# Reshaping a minibinder against an archaeal Roadblock/LAMTOR2 protein

Our target is an archaeal Roadblock/LAMTOR2 domain-containing protein: MISQKQFEETLKSLESHPGVRGVIITSNDGLPISSTQNLSMEMRENVSALVASLVGRAKAVVTELNEGELNFFTLDTSNGEILVAPENDYVLIVLREKS

We start from this 80-residue minibinder: MTLGEKIEDFLKELIKVMKAQAPKGVTVEEMEKIVNSKAEEFVEEQSKLTNYTKEELREMLKKSIAFLLKAYQILLALNA

In silico complex, binder last:
Amino acid sequence: MISQKQFEETLKSLESHPGVRGVIITSNDGLPISSTQNLSMEMRENVSALVASLVGRAKAVVTELNEGELNFFTLDTSNGEILVAPENDYVLIVLREKS
Amino acid sequence: MTLGEKIEDFLKELIKVMKAQAPKGVTVEEMEKIVNSKAEEFVEEQSKLTNYTKEELREMLKKSIAFLLKAYQILLALNA
Repeated sequence: MISQKQFEETLKSLESHPGVRGVIITSNDGLPISSTQNLSMEMRENVSALVASLVGRAKAVVTELNEGELNFFTLDTSNGEILVAPENDYVLIVLREKS
Repeated sequence: MTLGEKIEDFLKELIKVMKAQAPKGVTVEEMEKIVNSKAEEFVEEQSKLTNYTKEELREMLKKSIAFLLKAYQILLALNA
């Protein structure tokens, strides 16, 4: 069982990296579990729901193509990157600005 | 300290190691080997100090370590 304290330490560690705009841990169902305090509730909820939906589709692609398990992906955007790492019951999401 | 508190301290130590190694480009595979080695040292030590078997202790750490290795994958991408 992953504790709330472990989630918080992970968020703090990732948030301390330059350019990170926010960190979210969400369930596979898109319900936010923990996030850095600089994110509004609306942002946390919207990112969690949208990214969890995308992760579900990405996992289906990987499975249908017999490529094993989905490990990690990024969305490279004009505003920066959204880094996504699913793990068992959780999805770790980092929003980062362009360097 | 309780076993739970010792586990929390151990996981904090892993996070510190990960933060130090990511800028050096240590791969996820290399980090996994480092983490597994440190986890076995922790398990060996705690099996002598508690009533838990080594296997029970490994099971207690399993999900937390897997989660931290995913966090390490992100940390590497942030340092790329």

Let's look at the site. Binder helix 3 lies across a largely hydrophobic surface formed by the target's first helix and neighbouring strands, while binder helix 1 meets the polar side of that target helix. All structures and outcomes here are computational predictions, and none has been measured. We compare each variant with the parent sequence, meaning the best design so far.

## L11→M/A71→Y

Binder L11, in helix 1, rests against target Q6, while A71, in helix 3, only grazes target T10, S13 and L14. With both swaps, the modelled interface improves, and this becomes the parent sequence.

Y71 lies against those same residues and hydrogen-bonds to target S13, while M11 hardly reaches target Q6. The ring probably fills space that alanine leaves empty, though we cannot separate the two swaps.

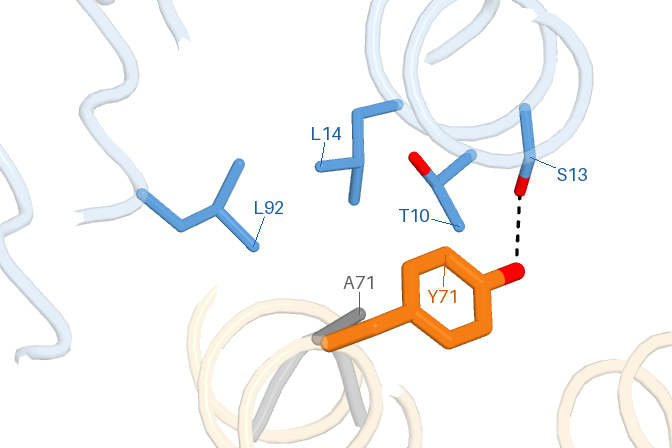
Binder A71→Y is shown with the old side chain gray, the new one orange, and target T10, S13, L14 and L92 blue. The close-ups each come from a single predicted structure, whose polar contacts are dashed; a bond that most other predictions lack is treated as absent in the text.

## I74→W

Binder I74, in helix 3, nestles among target L14, F72, L83, A85, L92 and V94. With tryptophan here, the variant is far inferior by the score.

No reliable binding arrangement emerges. Presumably the double ring is too bulky for this hydrophobic pocket.

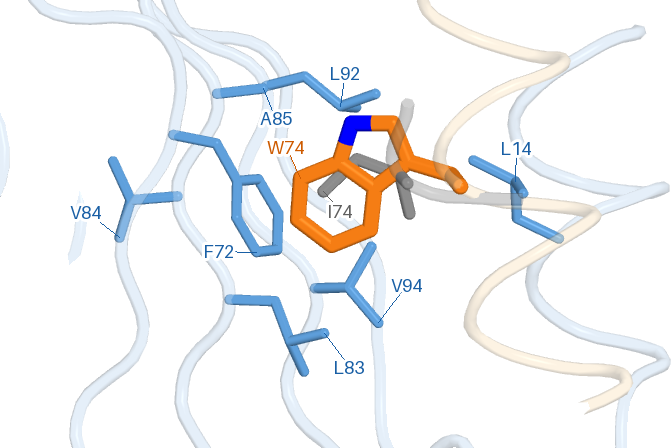
Binder I74→W appears with target L14, F72, L92 and V94.

## Y71→K

Now lysine replaces the binder tyrosine that meets target T10, S13 and L14. The modelled interface deteriorates sharply.

K71 forms a salt bridge with target E9 and still touches T10, but loses S13 and L14. A charge pair apparently cannot replace the ring's packing and hydrogen bond.

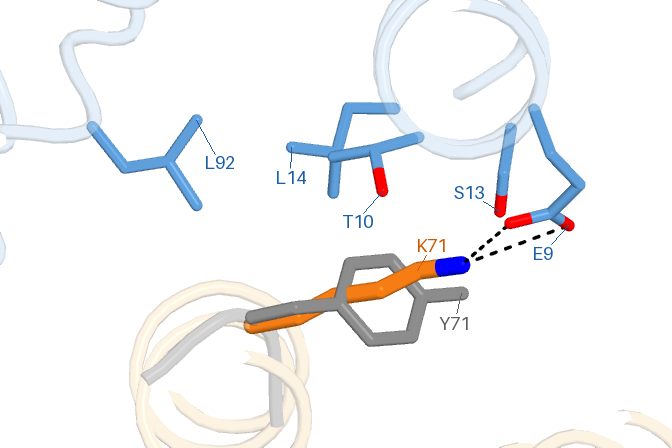
Binder Y71→K is drawn beside target E9, T10, S13 and L14.

## K63→H/Y71→W/Q73→V

Along binder helix 3, K63 forms a salt bridge with target D89, Y71 hydrogen-bonds to target S13, and Q73 touches target F72. By the score, this combination is far inferior.

H63 loses the salt bridge, W71 bonds to the backbone of target T10 instead of S13, and V73 keeps target F72. The lost charge pair or the larger ring could be responsible, as could valine's poor fit to helices.

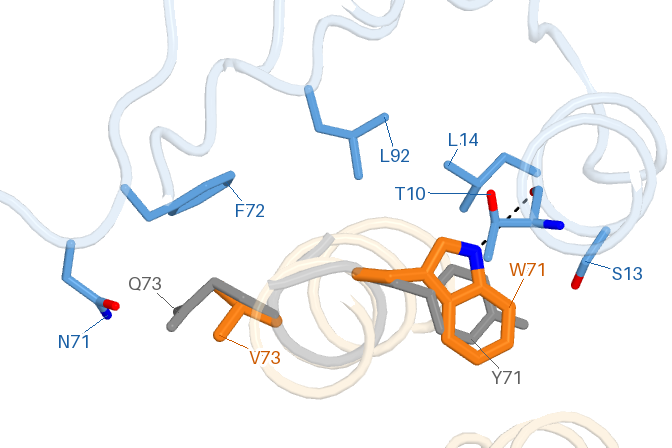
Binder Y71→W/Q73→V appears with target T10, S13, L14 and F72.

## L68→R

Binder L68, in helix 3, leans on target Q6. The arginine variant is superior by the score, and we carry it forward.

R68 makes a salt bridge with target E9 and a hydrogen bond to T10, while binder E8 gains hydrogen bonds to target S3 and Q6. A long, charged side chain plausibly suits this polar edge.

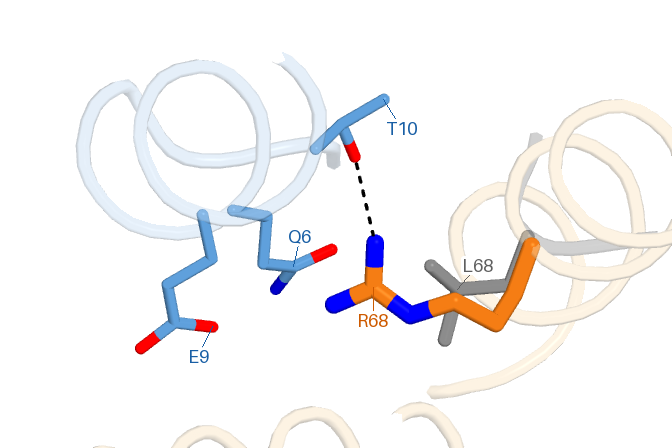
Binder L68→R is shown near target Q6, E9 and T10.

## E8→D

In helix 1, binder E8 has those hydrogen bonds and also rests against target K5 and Q6. When it is shortened to aspartate, the modelled interface improves, so D8 joins the parent sequence.

Both hydrogen bonds survive, and target E9 switches its salt bridge from binder R68 to binder K12. Perhaps the shorter side chain gives up less freedom in making the same bonds.

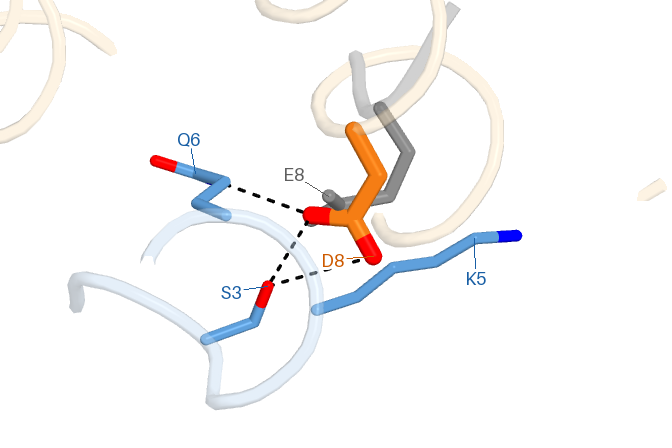
Binder E8→D appears with target S3, K5 and Q6.

## E59→Q

Binder E59, in helix 3, has no lasting contact with the target. Removing its charge leaves the score about level, and the parent sequence stands.

Q59 finds no steady partner either, which probably explains the indifference.

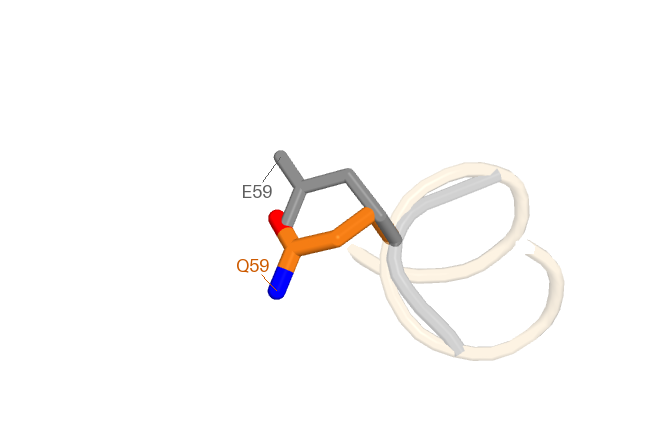
Binder E59→Q is shown with no target residue near enough to draw.

## I74→F

We return to binder I74, between target L14 and the strands, this time with phenylalanine. The modelled interface deteriorates greatly.

F74 touches the strand residues but loses target L14. Binder F67 also loses target Y90, and binder K70 loses target P86. Together with the tryptophan result, this suggests that an aromatic ring here keeps the helix from seating properly.

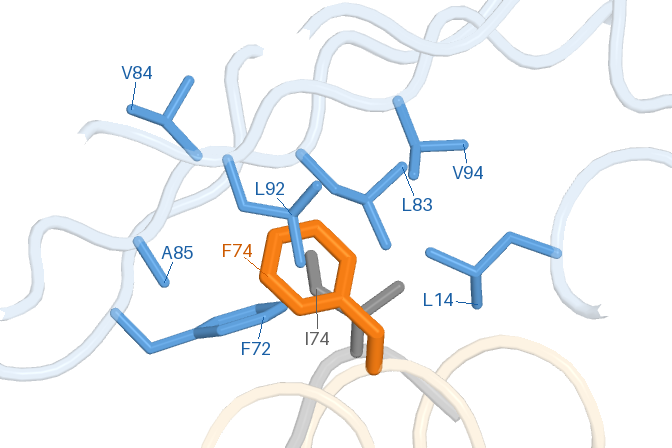
Binder I74→F is drawn among target L14, F72, L83, V84 and V94.

## M11→I/Q73→K

Binder M11 touches target Q6, and binder Q73 touches target F72. After both swaps, the modelled interface is about as good as before, and neither is kept.

Each new residue retains its partner, suggesting that these contacts depend little on the exact side chain.

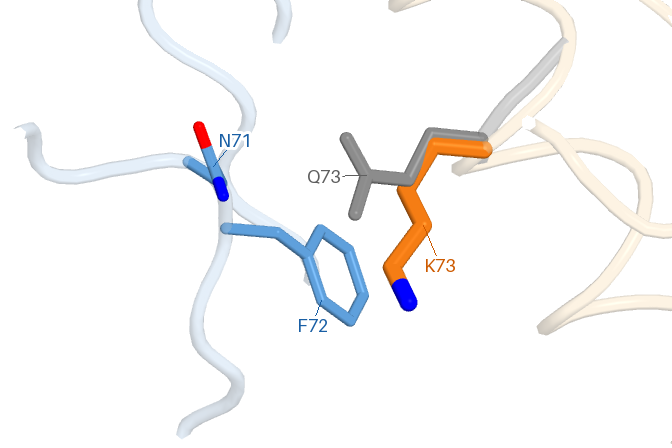
Binder Q73→K appears beside target N71 and F72.

## D8→W/F67→T/A77→W

Binder D8 hydrogen-bonds to target S3 and Q6. In helix 3, F67 sits among target I2, F7, T10, I25 and Y90, and A77 meets target F72. This variant proves far inferior by the score.

The binder cannot be placed with confidence. Losing the buried phenylalanine is a plausible cause, but either tryptophan could contribute.

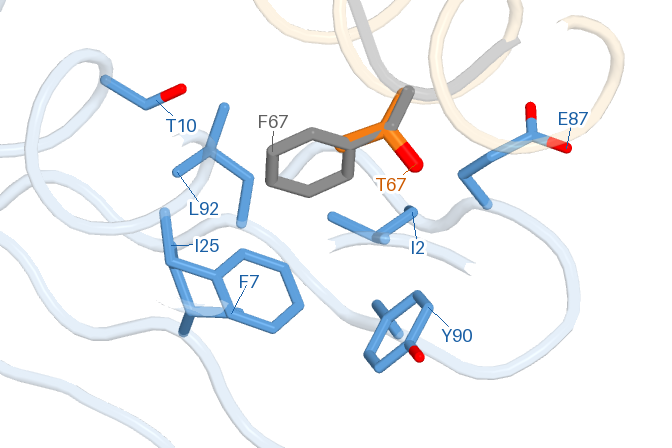
Binder F67→T, laid onto the parent sequence's pose, is shown with target I2, F7, I25 and Y90.

## F67→E

Here binder F67 alone changes, within that same largely hydrophobic pocket. The modelled interface deteriorates severely.

E67 keeps target I2 and Y90 but loses F7, T10 and I25, and lies near negatively charged target D89. Lost hydrophobic packing and charge repulsion probably both count against it.

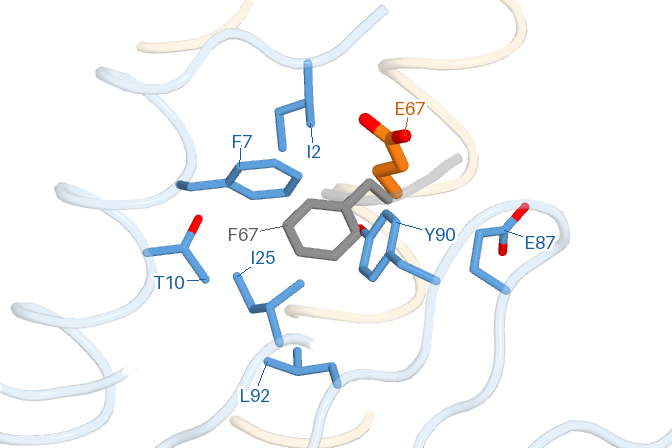
Binder F67→E appears among target I2, F7, I25, E87 and Y90.

## R68→L/Y71→H/Q73→R

Binder R68 hydrogen-bonds to target T10, Y71 covers target T10, S13 and L14, and Q73 touches target F72. This variant is superior by the score and becomes the parent sequence.

L68 returns to target Q6, H71 keeps the hydrogen bond to target S13 and the packing against T10 and L14, and R73 shifts to target N71. Binder K19 gains a hydrogen bond to target S16, although salt bridges to target E9 and D89 disappear. The smaller ring may let the helices settle more comfortably, but no single swap can take the credit.

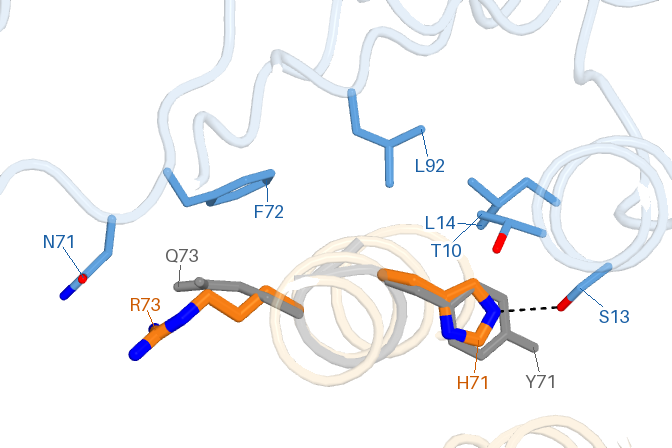
Binder Y71→H/Q73→R is shown with target T10, S13, L14, N71 and F72.

## A77→L

Late in helix 3, binder A77 rests on target F72. Leucine makes essentially no difference to the score, so alanine stays.

L77 meets the same ring, while other contacts come and go. The extra bulk seems to be tolerated without adding much.

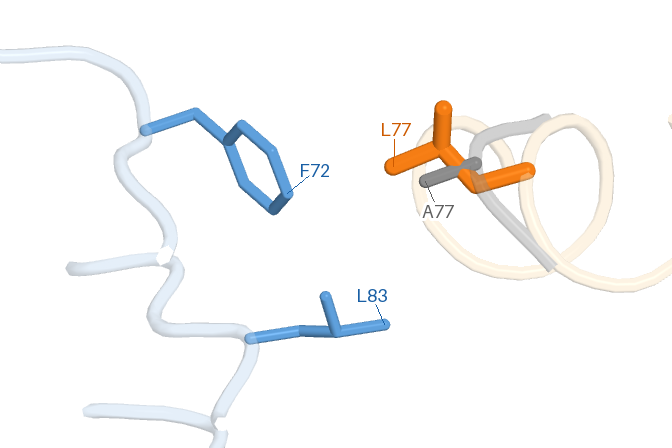
Binder A77→L appears beside target F72 and L83.

## K12→A

Binder K12, in helix 1, lies against target E9. Trimming it to alanine gives a comparable score, and the parent sequence is retained.

A12 only brushes target E9, so that contact probably contributes little in this background.

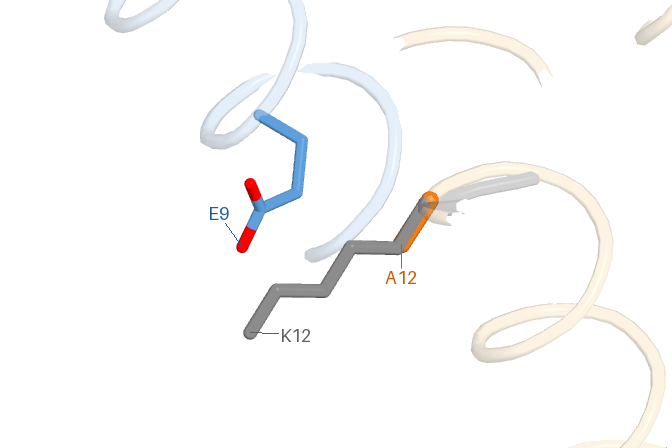
Binder K12→A is drawn with target E9.

## S64→D/N79→I

In helix 3, binder S64 hydrogen-bonds to target Q6 through both backbone and side chain, and N79 bonds to target H17. With these swaps, the modelled interface deteriorates.

D64 keeps the backbone bond but loses the other, and I79 scarcely reaches target H17. Either missing side-chain bond could explain the decline.

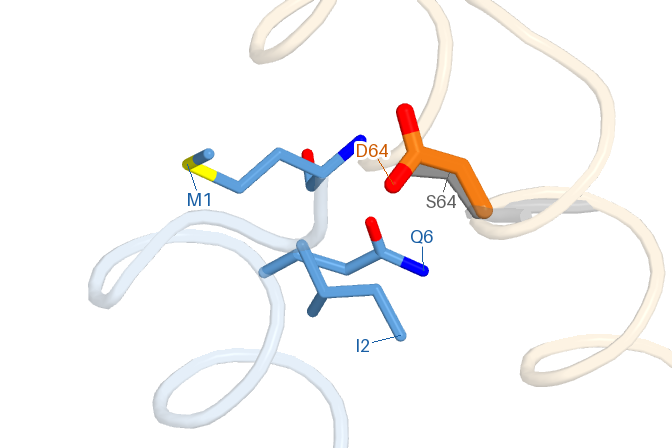
Binder S64→D is shown near target M1, I2 and Q6.

## M60→Q/I74→V/L78→E

Also in helix 3, binder M60 grazes target M1, I74 fills its pocket, and L78 lies against target H17, V20 and R96. The variant is inferior by the score.

Q60 has no stable partner. V74 loses target F72 and A85 while gaining L83, and E78 loses target V20 despite a new backbone bond to H17. Reduced hydrophobic coverage is a likely cause, though we cannot assign it to one swap.

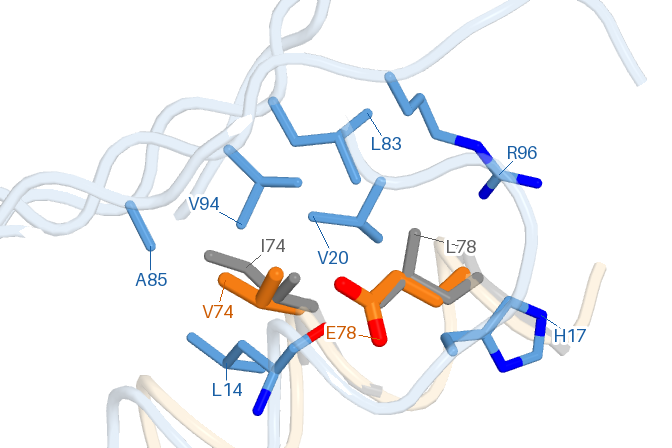
Binder I74→V/L78→E appears with target L14, H17, V20, V94 and R96.

## What this target wants from a binder

The best design overall carries E8→D/L11→M/A71→H/Q73→R: MTLGEKIDDFMKELIKVMKAQAPKGVTVEEMEKIVNSKAEEFVEEQSKLTNYTKEELREMLKKSIAFLLKHYRILLALNA

It is far superior to the start by the score, and its interface is predicted with confidence.

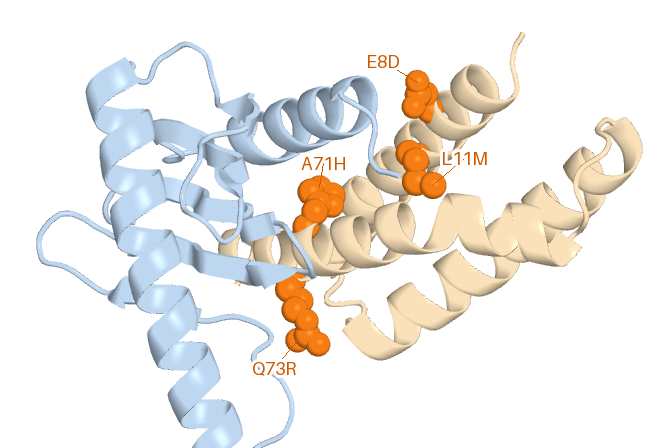
The final complex shows the target in pale blue, the binder in pale orange, and side chains that differ from the start as orange spheres.

So what do the predictions favor? They favor a hydrophobic core on binder helix 3: phenylalanine at 67, isoleucine at 74 and, less certainly, leucine at 78. At binder position 71, they favor a ring that can also hydrogen-bond to target S13, such as histidine or tyrosine. Around that core, short polar side chains appear useful, with aspartate at 8 and probably serine at 64 and asparagine at 79.

Binder positions 11, 12, 59, 73 and 77 tolerate some variation, and arginine at 68 helps in one background without being essential. The predictions argue against aromatic bulk at 74, an acid at 67 and lysine at 71, even when that lysine brings a new salt bridge.